# Tuning a helical minibinder against a DUF4440 domain-containing protein

The binder covers a patch of a DUF4440 domain-containing protein where several strands meet a helix. Aromatic and aliphatic side chains make up much of this surface, along with a serine-rich turn and a few acidic residues.

Target sequence: MGESGQDETAEPAPDRGTPDADHARLTAIVDDWAAAIAANDAARIADFMADEWVIVSESGITDREVFLDYVRSGDLTHSAMEAVTPPRVRVHGETALVTARITNTAHYGGQRFDADEWTTDVFVRRDGRWRCVLSHITPAAPPAGS

Starting binder, 67 residues: MKKYTDEEVIRMASEAFEKGEADEFFEKAFKEYGYTPEELLELLKKNAHDTNMMLVYIAFLRYLRSQ

Co-folded model of the target and the binder:
């Protein structure tokens, strides 16, 4: 089945491809990736990342292999990774931006750390697959009145 | 009396970590920059607010475990 990813539409003004299909696919990808992170499955996590993937956070840039080394060793684990907003998906040809507010719980050094972040993941379609080339995060604003 | 501000040391730690030279940096912090292990642990933990610095902090925990 797969049917049909075919770009067979006639004018007037047909969309090439199906933005709804890409939107659904990318939504599933980020959900599956979050599940892989919460399962601490380094090989599955890596399958979503292009070779050149980096994560940009407030203090700097972390390379794909550095991040994965810490997961493989068990020095970094996650017990939760959840989007708390629907993903905002923007597809521009073979590039897509997926933004969501994501909470996670990480563990290291016997300590628990909770994070609440706006995350943008930049995906590139290569060989028929979307792979993330960049994750950019910023802390979400604190709750009002806290 | 420290040669560098805490902010400078955090930037140096992040840079060393990115280069794969974190352990050498931790040794310099003790031998040259005037930190005790407890002081550096507190500084790195206090600044582990994002992915990069969280991993730097974990690198220091790994370092302490190996001593």
């Amino acid at each position: 089945m797969g049917e049909s990813g075919q770009d067979e539409t006639a004018e007037p003004a047909p969309d090439r491809g199906t933005p709804d299909a890409d939107h659904a696919r990318l939504t599933a990808i980020v959900d599956d990736w979050a599940a892989a992170i919460a399962a601490n499955d380094a090989a599955r996590i890596a399958d979503f990342m292009a070779d050149e993937w980096v994560i940009v956070s407030e203090s700097g840039i972390t390379d794909r292999e550095v991040f994965l080394d810490y997961v493989r060793s068990g020095d970094l684990t996650h017990s939760a990774m959840e989007a708390v907003t629907p993903p905002r998906v923007r597809v521009h040809g073979e590039t897509a931006l997926v933004t969501a507010r994501i909470t996670n719980t990480a563990h290291y050094g016997g300590q628990r750390f909770d994070a609440d972040e706006w995350t943008t993941d930049v995906f590139v379609r290569r060989d028929g697959r979307w792979r993330c080339v960049l994750s950019h995060i910023t802390p979400a604003a604190p709750p009002a009145g806290s | 009396m420290k040669k560098y501000t805490d902010e400078e040391v955090i930037r140096m730690a992040s840079e060393a970590f990115e280069k794969g030279e974190a352990d050498e940096f931790f040794e310099k912090a003790f031998k040259e920059y005037g930190y005790t292990p407890e002081e550096l642990l507190e500084l790195l933990k206090k600044n582990a607010h994002d992915t990069n610095m969280m991993l730097v902090y974990i690198a220091f925990l790994r370092y302490l475990r190996s001593q």

All structures and effects on binding described here are computed, with none measured.

At the start, the binder's fourth helix lays T51, M54, L55, Y57 and I58 against the target's hydrophobic residues, joined by F17 from the first helix. Binder D50 and N52 hydrogen-bond around the turn, while R62 and R65 pair with target aspartates. Each round mutates the running best, initially this design.

## Round 1: F17G and R62P

Together, F17G and R62P make predicted binding much weaker. Binder F17 normally rests on target V66 and Y70, while R62 forms salt bridges to target D69 and D75 and a hydrogen bond to S73. The variant cannot be placed reliably on the target. Both mutations remove contacting side chains and tend to destabilize helices, so either could be responsible.

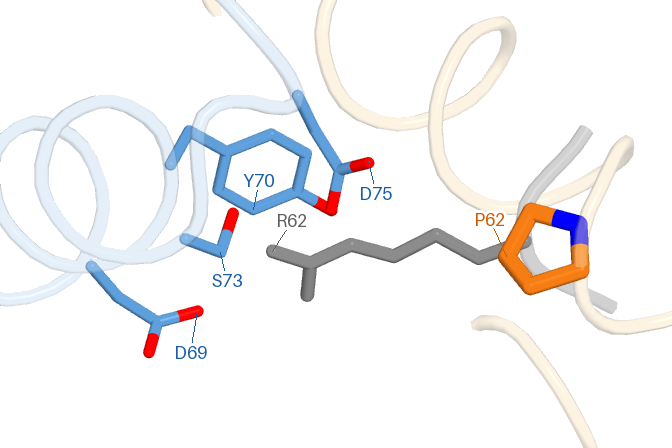
R62P laid onto the earlier pose, with the old side chain gray, the new one orange, and target D69, Y70, S73 and D75 blue. In every panel, a dashed line is a polar contact in that particular model; the description keeps to bonds found in a majority of the models.

## Round 2: E7K and T51I

With E7K and T51I, predicted binding is much stronger, and the pair is carried forward. Binder T51 touches target I55, whereas I51 also reaches F67 and L76. Position 7 has no persistent contact before or after. Better filling of a hydrophobic site is the likely explanation, although the mutations are not tested separately.

Elsewhere, binder E18, K45 and A48 gain contacts with target I61, Q111 and Y108, respectively, and binder N52 rearranges its hydrogen bonds.

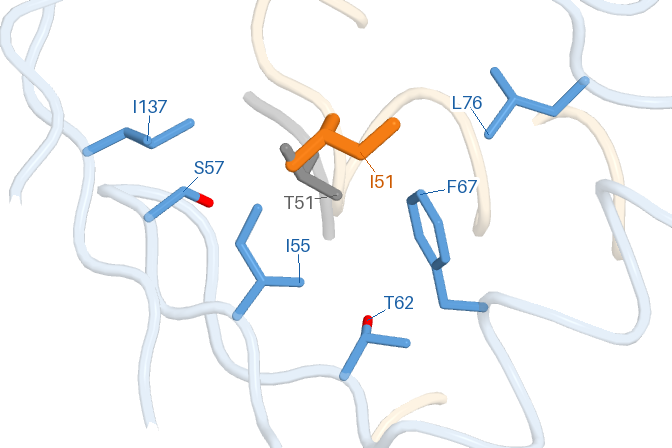
T51I among target I55, S57, T62, F67, L76 and I137.

## Round 3: M54K

M54K leaves predicted binding far weaker. The binder's methionine lies against target A106, Y108 and F113, of which lysine keeps only Y108. Binder A48 also loses its contact with that tyrosine. Lysine is similarly long and flexible, but its charged tip probably suits this nonpolar patch poorly.

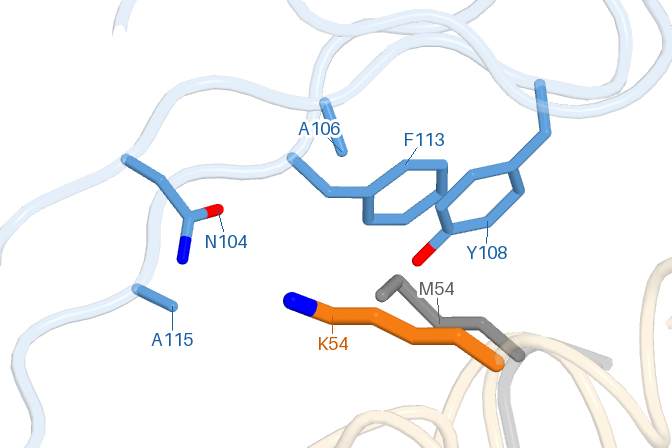
M54K beside target A106, Y108 and F113.

## Round 4: E18N and N52D

Predicted binding is weaker with E18N and N52D. Binder N52 hydrogen-bonds to target S57 and T62 and to the backbone of I55 and G60. D52 loses these bonds and simply rests on target S59 and G60, plausibly because aspartate lacks the amide's donor group. Binder N18 also only grazes target I61, so the cost cannot be assigned to one mutation.

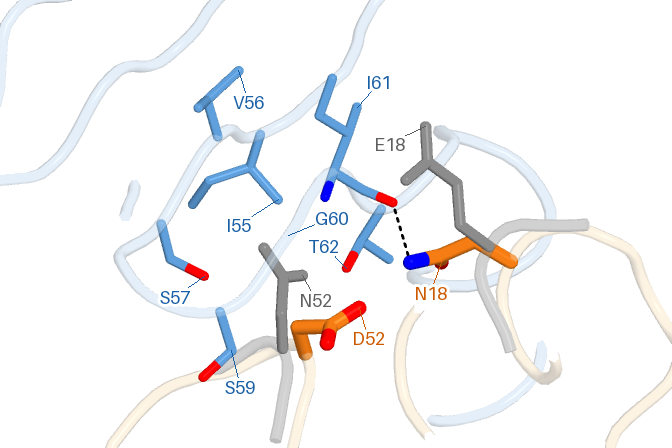
N52D and E18N along the target segment from I55 to T62.

## Round 5: F17V

F17V gives much weaker predicted binding. The binder's phenyl ring spans target V66 and Y70, while valine hardly reaches V66. Being hydrophobic is apparently not enough here: the side chain also has to cross the gap from the first helix.

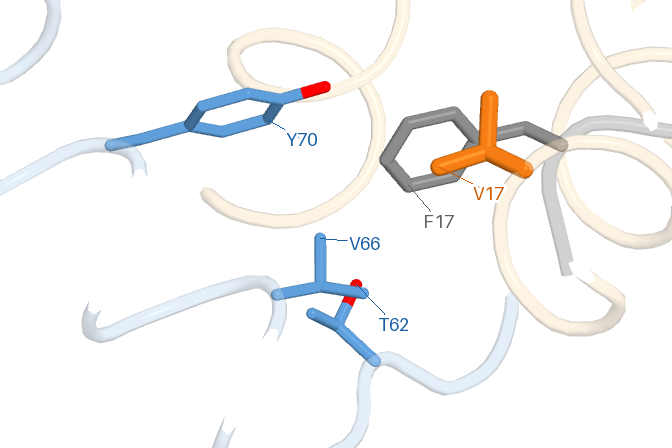
F17V opposite target T62, V66 and Y70.

## Round 6: E18K

The charge reversal E18K makes predicted binding far weaker. Glutamate and lysine both lie against target I61, so the local contact does not explain the drop. Farther away, binder L55 loses target L76 and binder L61 loses target G109, which may reflect a shift in how the fourth helix sits.

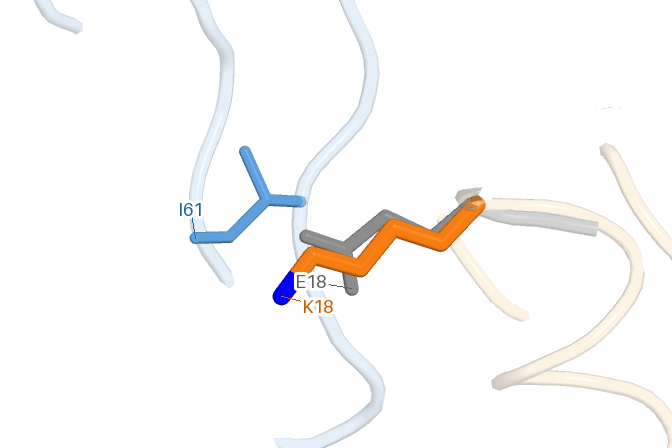
E18K next to target I61.

## Round 7: F17V and R62K

Combining F17V with R62K yields much weaker predicted binding. Binder V17 makes no lasting contact. K62 keeps the salt bridge to target D75 but loses D69 and S73, which arginine's broad guanidinium group can engage at the same time. Since F17V is already very costly alone, the lysine's share is uncertain.

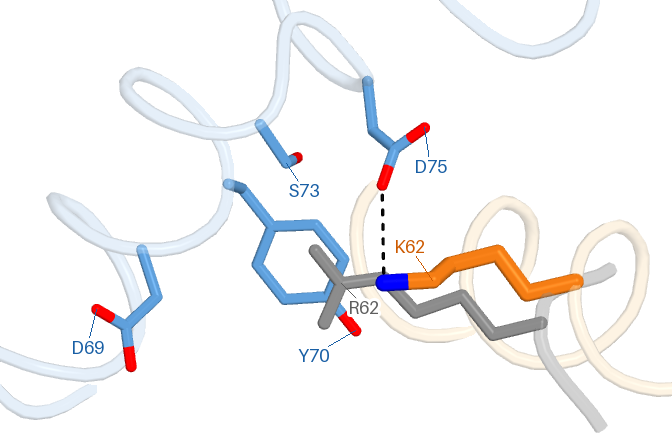
R62K with target D69, Y70, S73 and D75.

## Round 8: Y57F

Predicted binding is essentially unchanged by Y57F, and the running best keeps its tyrosine. Either ring sits against target Y108 and Q111, suggesting that the hydroxyl adds little.

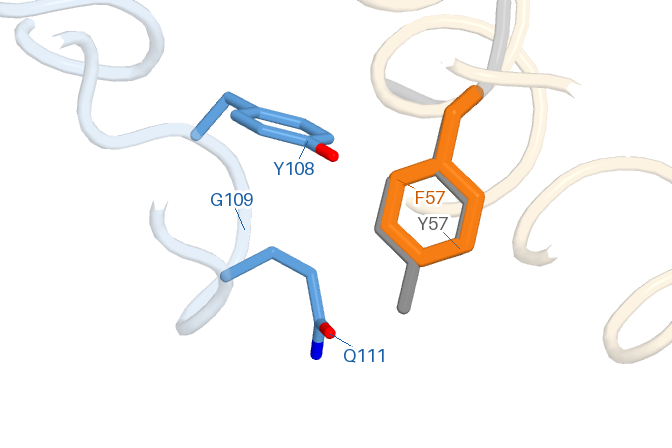
Y57F near target Y108, G109 and Q111.

## Round 9: E18D and M53R

E18D with M53R makes predicted binding weaker. Binder D18 stays on target I61 and adds a hydrogen bond to its backbone, while R53 stays on target S59 and adds one there. Binder D50, however, loses its packing against S59. New hydrogen bonds must repay the cost of displacing water, and perhaps these do not, but the two mutations' effects cannot be separated.

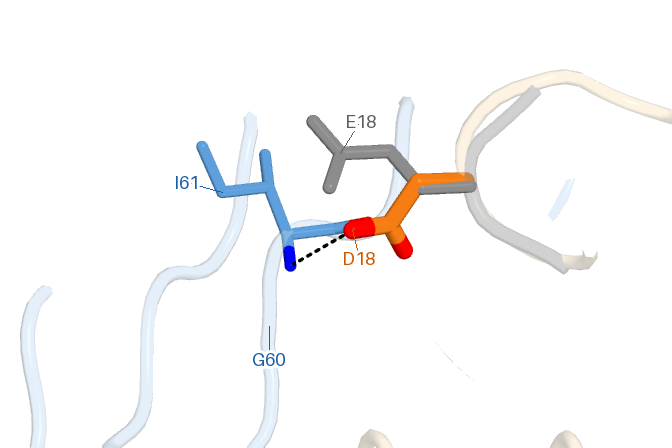
E18D beside target G60 and I61.

## Round 10: D50H

After D50H, predicted binding is far weaker. Binder D50, in the loop before the fourth helix, hydrogen-bonds to target S57 and S59, including the S59 backbone. Histidine gives no dependable bound arrangement. A compact carboxylate seems to suit this turn despite the nearby negative charge of target E58.

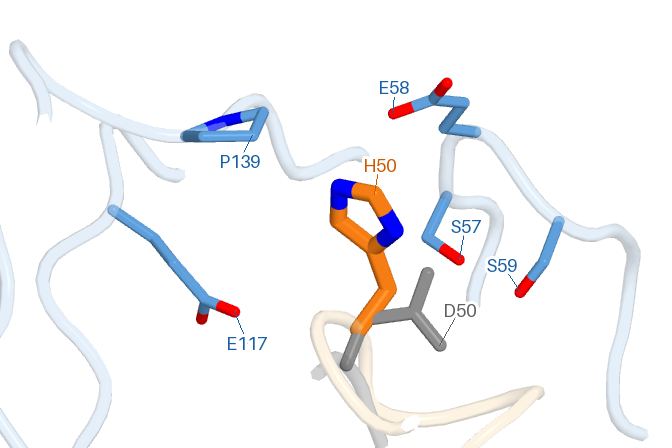
D50H at target S57, E58 and S59, with E117 and P139.

## Round 11: D50Y

D50Y also produces much weaker predicted binding. The binder's placement is again too uncertain to read new contacts. A bulky phenol presumably cannot reproduce the aspartate's close hydrogen bonds to the target serines.

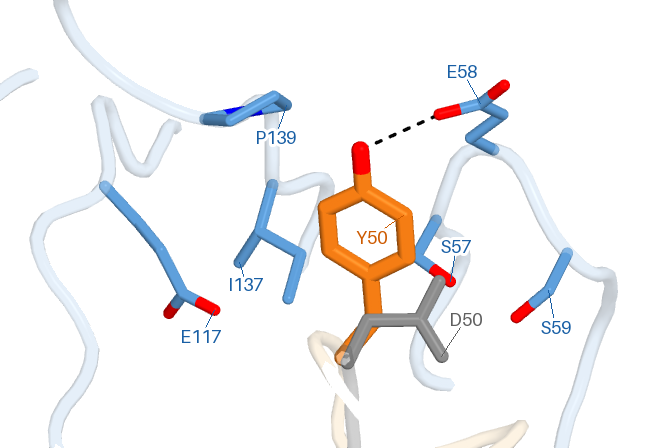
D50Y with target S57, E58, S59, E117, I137 and P139.

## Round 12: E18R and A59M

Predicted binding becomes much weaker with E18R and A59M. Binder R18 loses touch with target I61, and M59, like the alanine it replaces, only brushes target Y70. Binder K45 gains a hydrogen bond to target Q111, but binder F17 comes off target Y70 and binder L55 off target L76. Either mutation could be disturbing this hydrophobic packing.

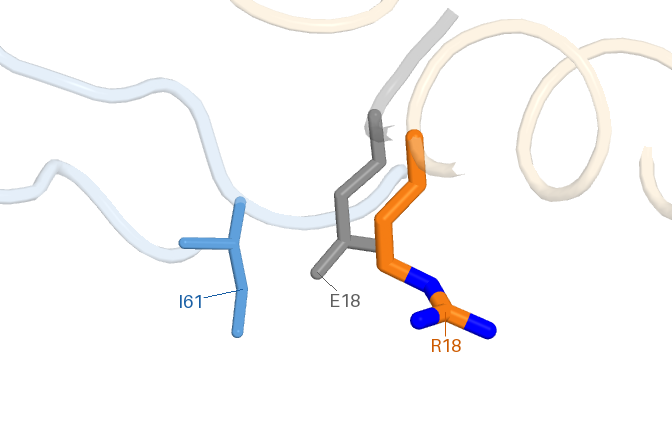
E18R and target I61.

## Round 13: A59D

A59D makes predicted binding far weaker. Where the binder's alanine scarcely meets target Y70, aspartate hydrogen-bonds to it. Meanwhile, binder E18 loses target I61, and binder N52 trades its bond to the backbone of target I55 for one to I61. A charge beside the hydrophobic contacts may cost more than the new bond returns.

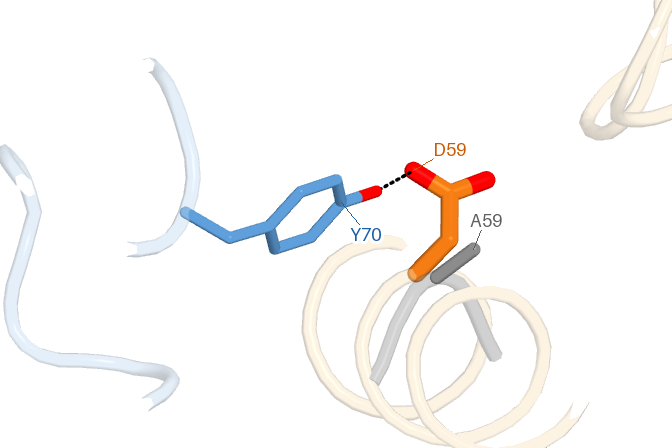
A59D next to target Y70.

## Round 14: D50E

With D50E, predicted binding is much weaker. Glutamate still hydrogen-bonds to target S57 and S59, but loses the S59 backbone bond and the packing on that residue. Binder M54 also takes over from L55 against target L76. As the charge is unchanged, the extra methylene probably spoils the fit at the turn.

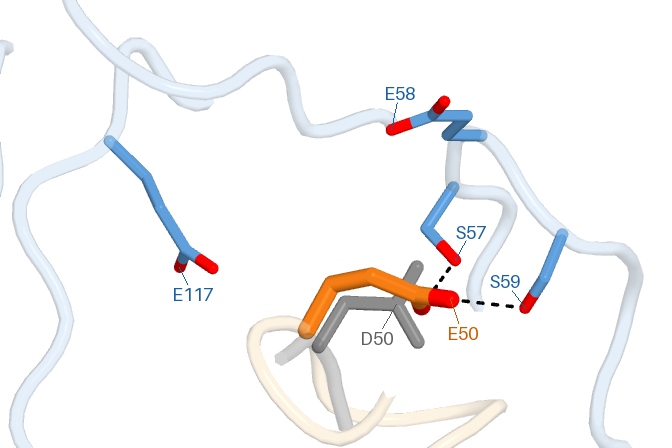
D50E beside target S57, E58, S59 and E117.

## Round 15: N52D

On its own, N52D leaves predicted binding far weaker. No reliable complex emerges, consistent with the binder's amide being needed to donate hydrogen bonds to the target backbone. The contacts do not explain why the loss is milder alongside E18N in round 4.

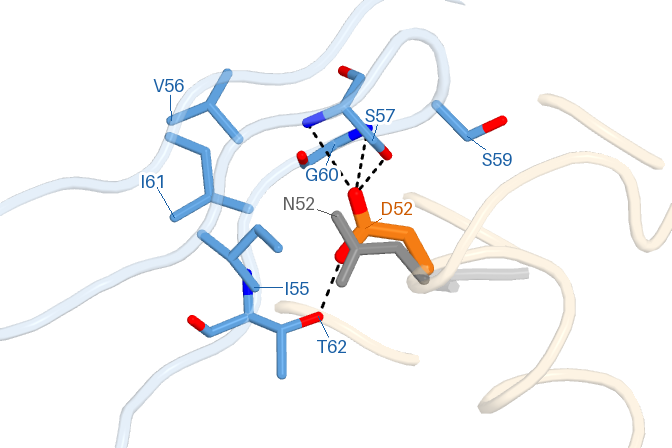
N52D with target I55, S57, G60, I61 and T62.

## Round 16: I58L

I58L makes predicted binding stronger and joins the running best. Both isomers touch target Y70, D75, L76 and Y108, and binder L55 actually loses target L76, so the contacts alone do not account for the gain. Leucine may fit the space more comfortably, or its greater helix propensity may help.

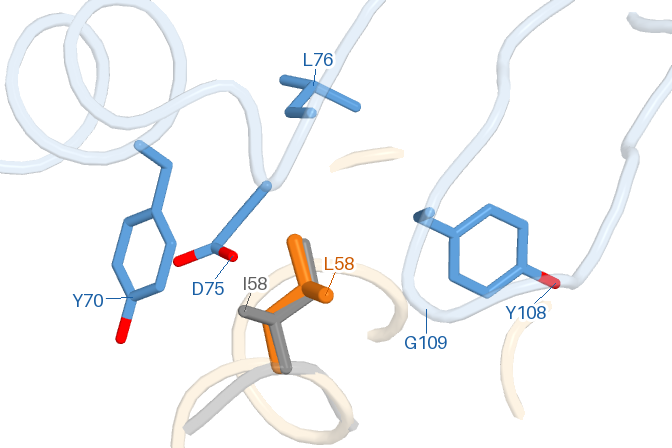
I58L among target Y70, D75, L76 and Y108.

## Round 17: E18Q and I51T

Pairing E18Q with the reversion I51T gives weaker predicted binding. Binder Q18 swaps packing on target I61 for a hydrogen bond to its backbone. Binder T51 keeps target F67 and bonds to S57 through its own backbone, but loses I55 and L76. Binder K45 and A48 also lose the packing gained in round 2. This supports a role for isoleucine at 51, though again a second mutation is involved.

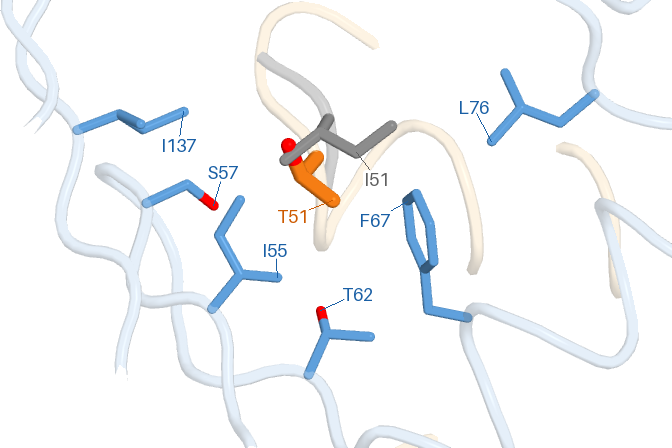
I51T with target I55, S57, F67 and L76.

## The resulting design

The best design overall carries E7K, T51I and I58L, and its predicted binding is much stronger than the starting binder's. Its interface is modelled with confidence.

Final sequence: MKKYTDKEVIRMASEAFEKGEADEFFEKAFKEYGYTPEELLELLKKNAHDINMMLVYLAFLRYLRSQ

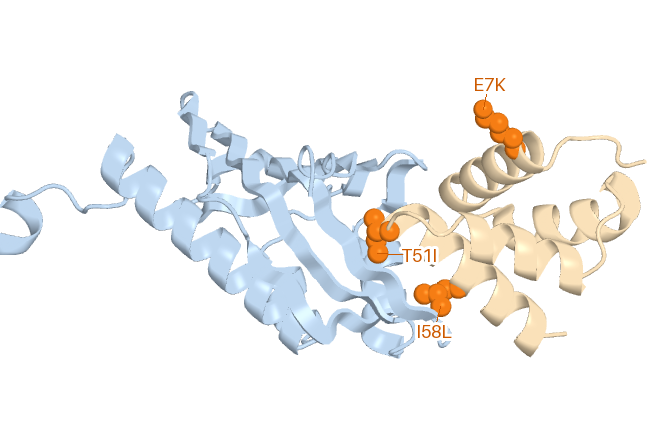
The final complex, with the target pale blue, the binder pale orange, and side chains that differ from the start as orange spheres.

## What this target wants from a binder

The predictions favor a hydrophobic helix face with well-matched shapes: binder I51 against target I55, F67 and L76; M54 against target A106, Y108 and F113; and L58 against target Y70, L76 and Y108. Binder position 17 does better with phenylalanine's reach than with valine, while 57 accepts tyrosine or phenylalanine.

At the target's serine-rich turn, they favor aspartate at binder position 50 and asparagine at 52, where even close relatives fare badly. Binder R62 and R65 complement the target's aspartates, though neither is tested alone. Glutamate remains preferred at binder position 18, for unclear reasons.

The changes to avoid, by these predictions, are a positive charge at binder position 18 or 54, a negative charge at 52 or 59, and a larger side chain at 50. An added hydrogen bond is a poor guide when existing packing is lost along with it.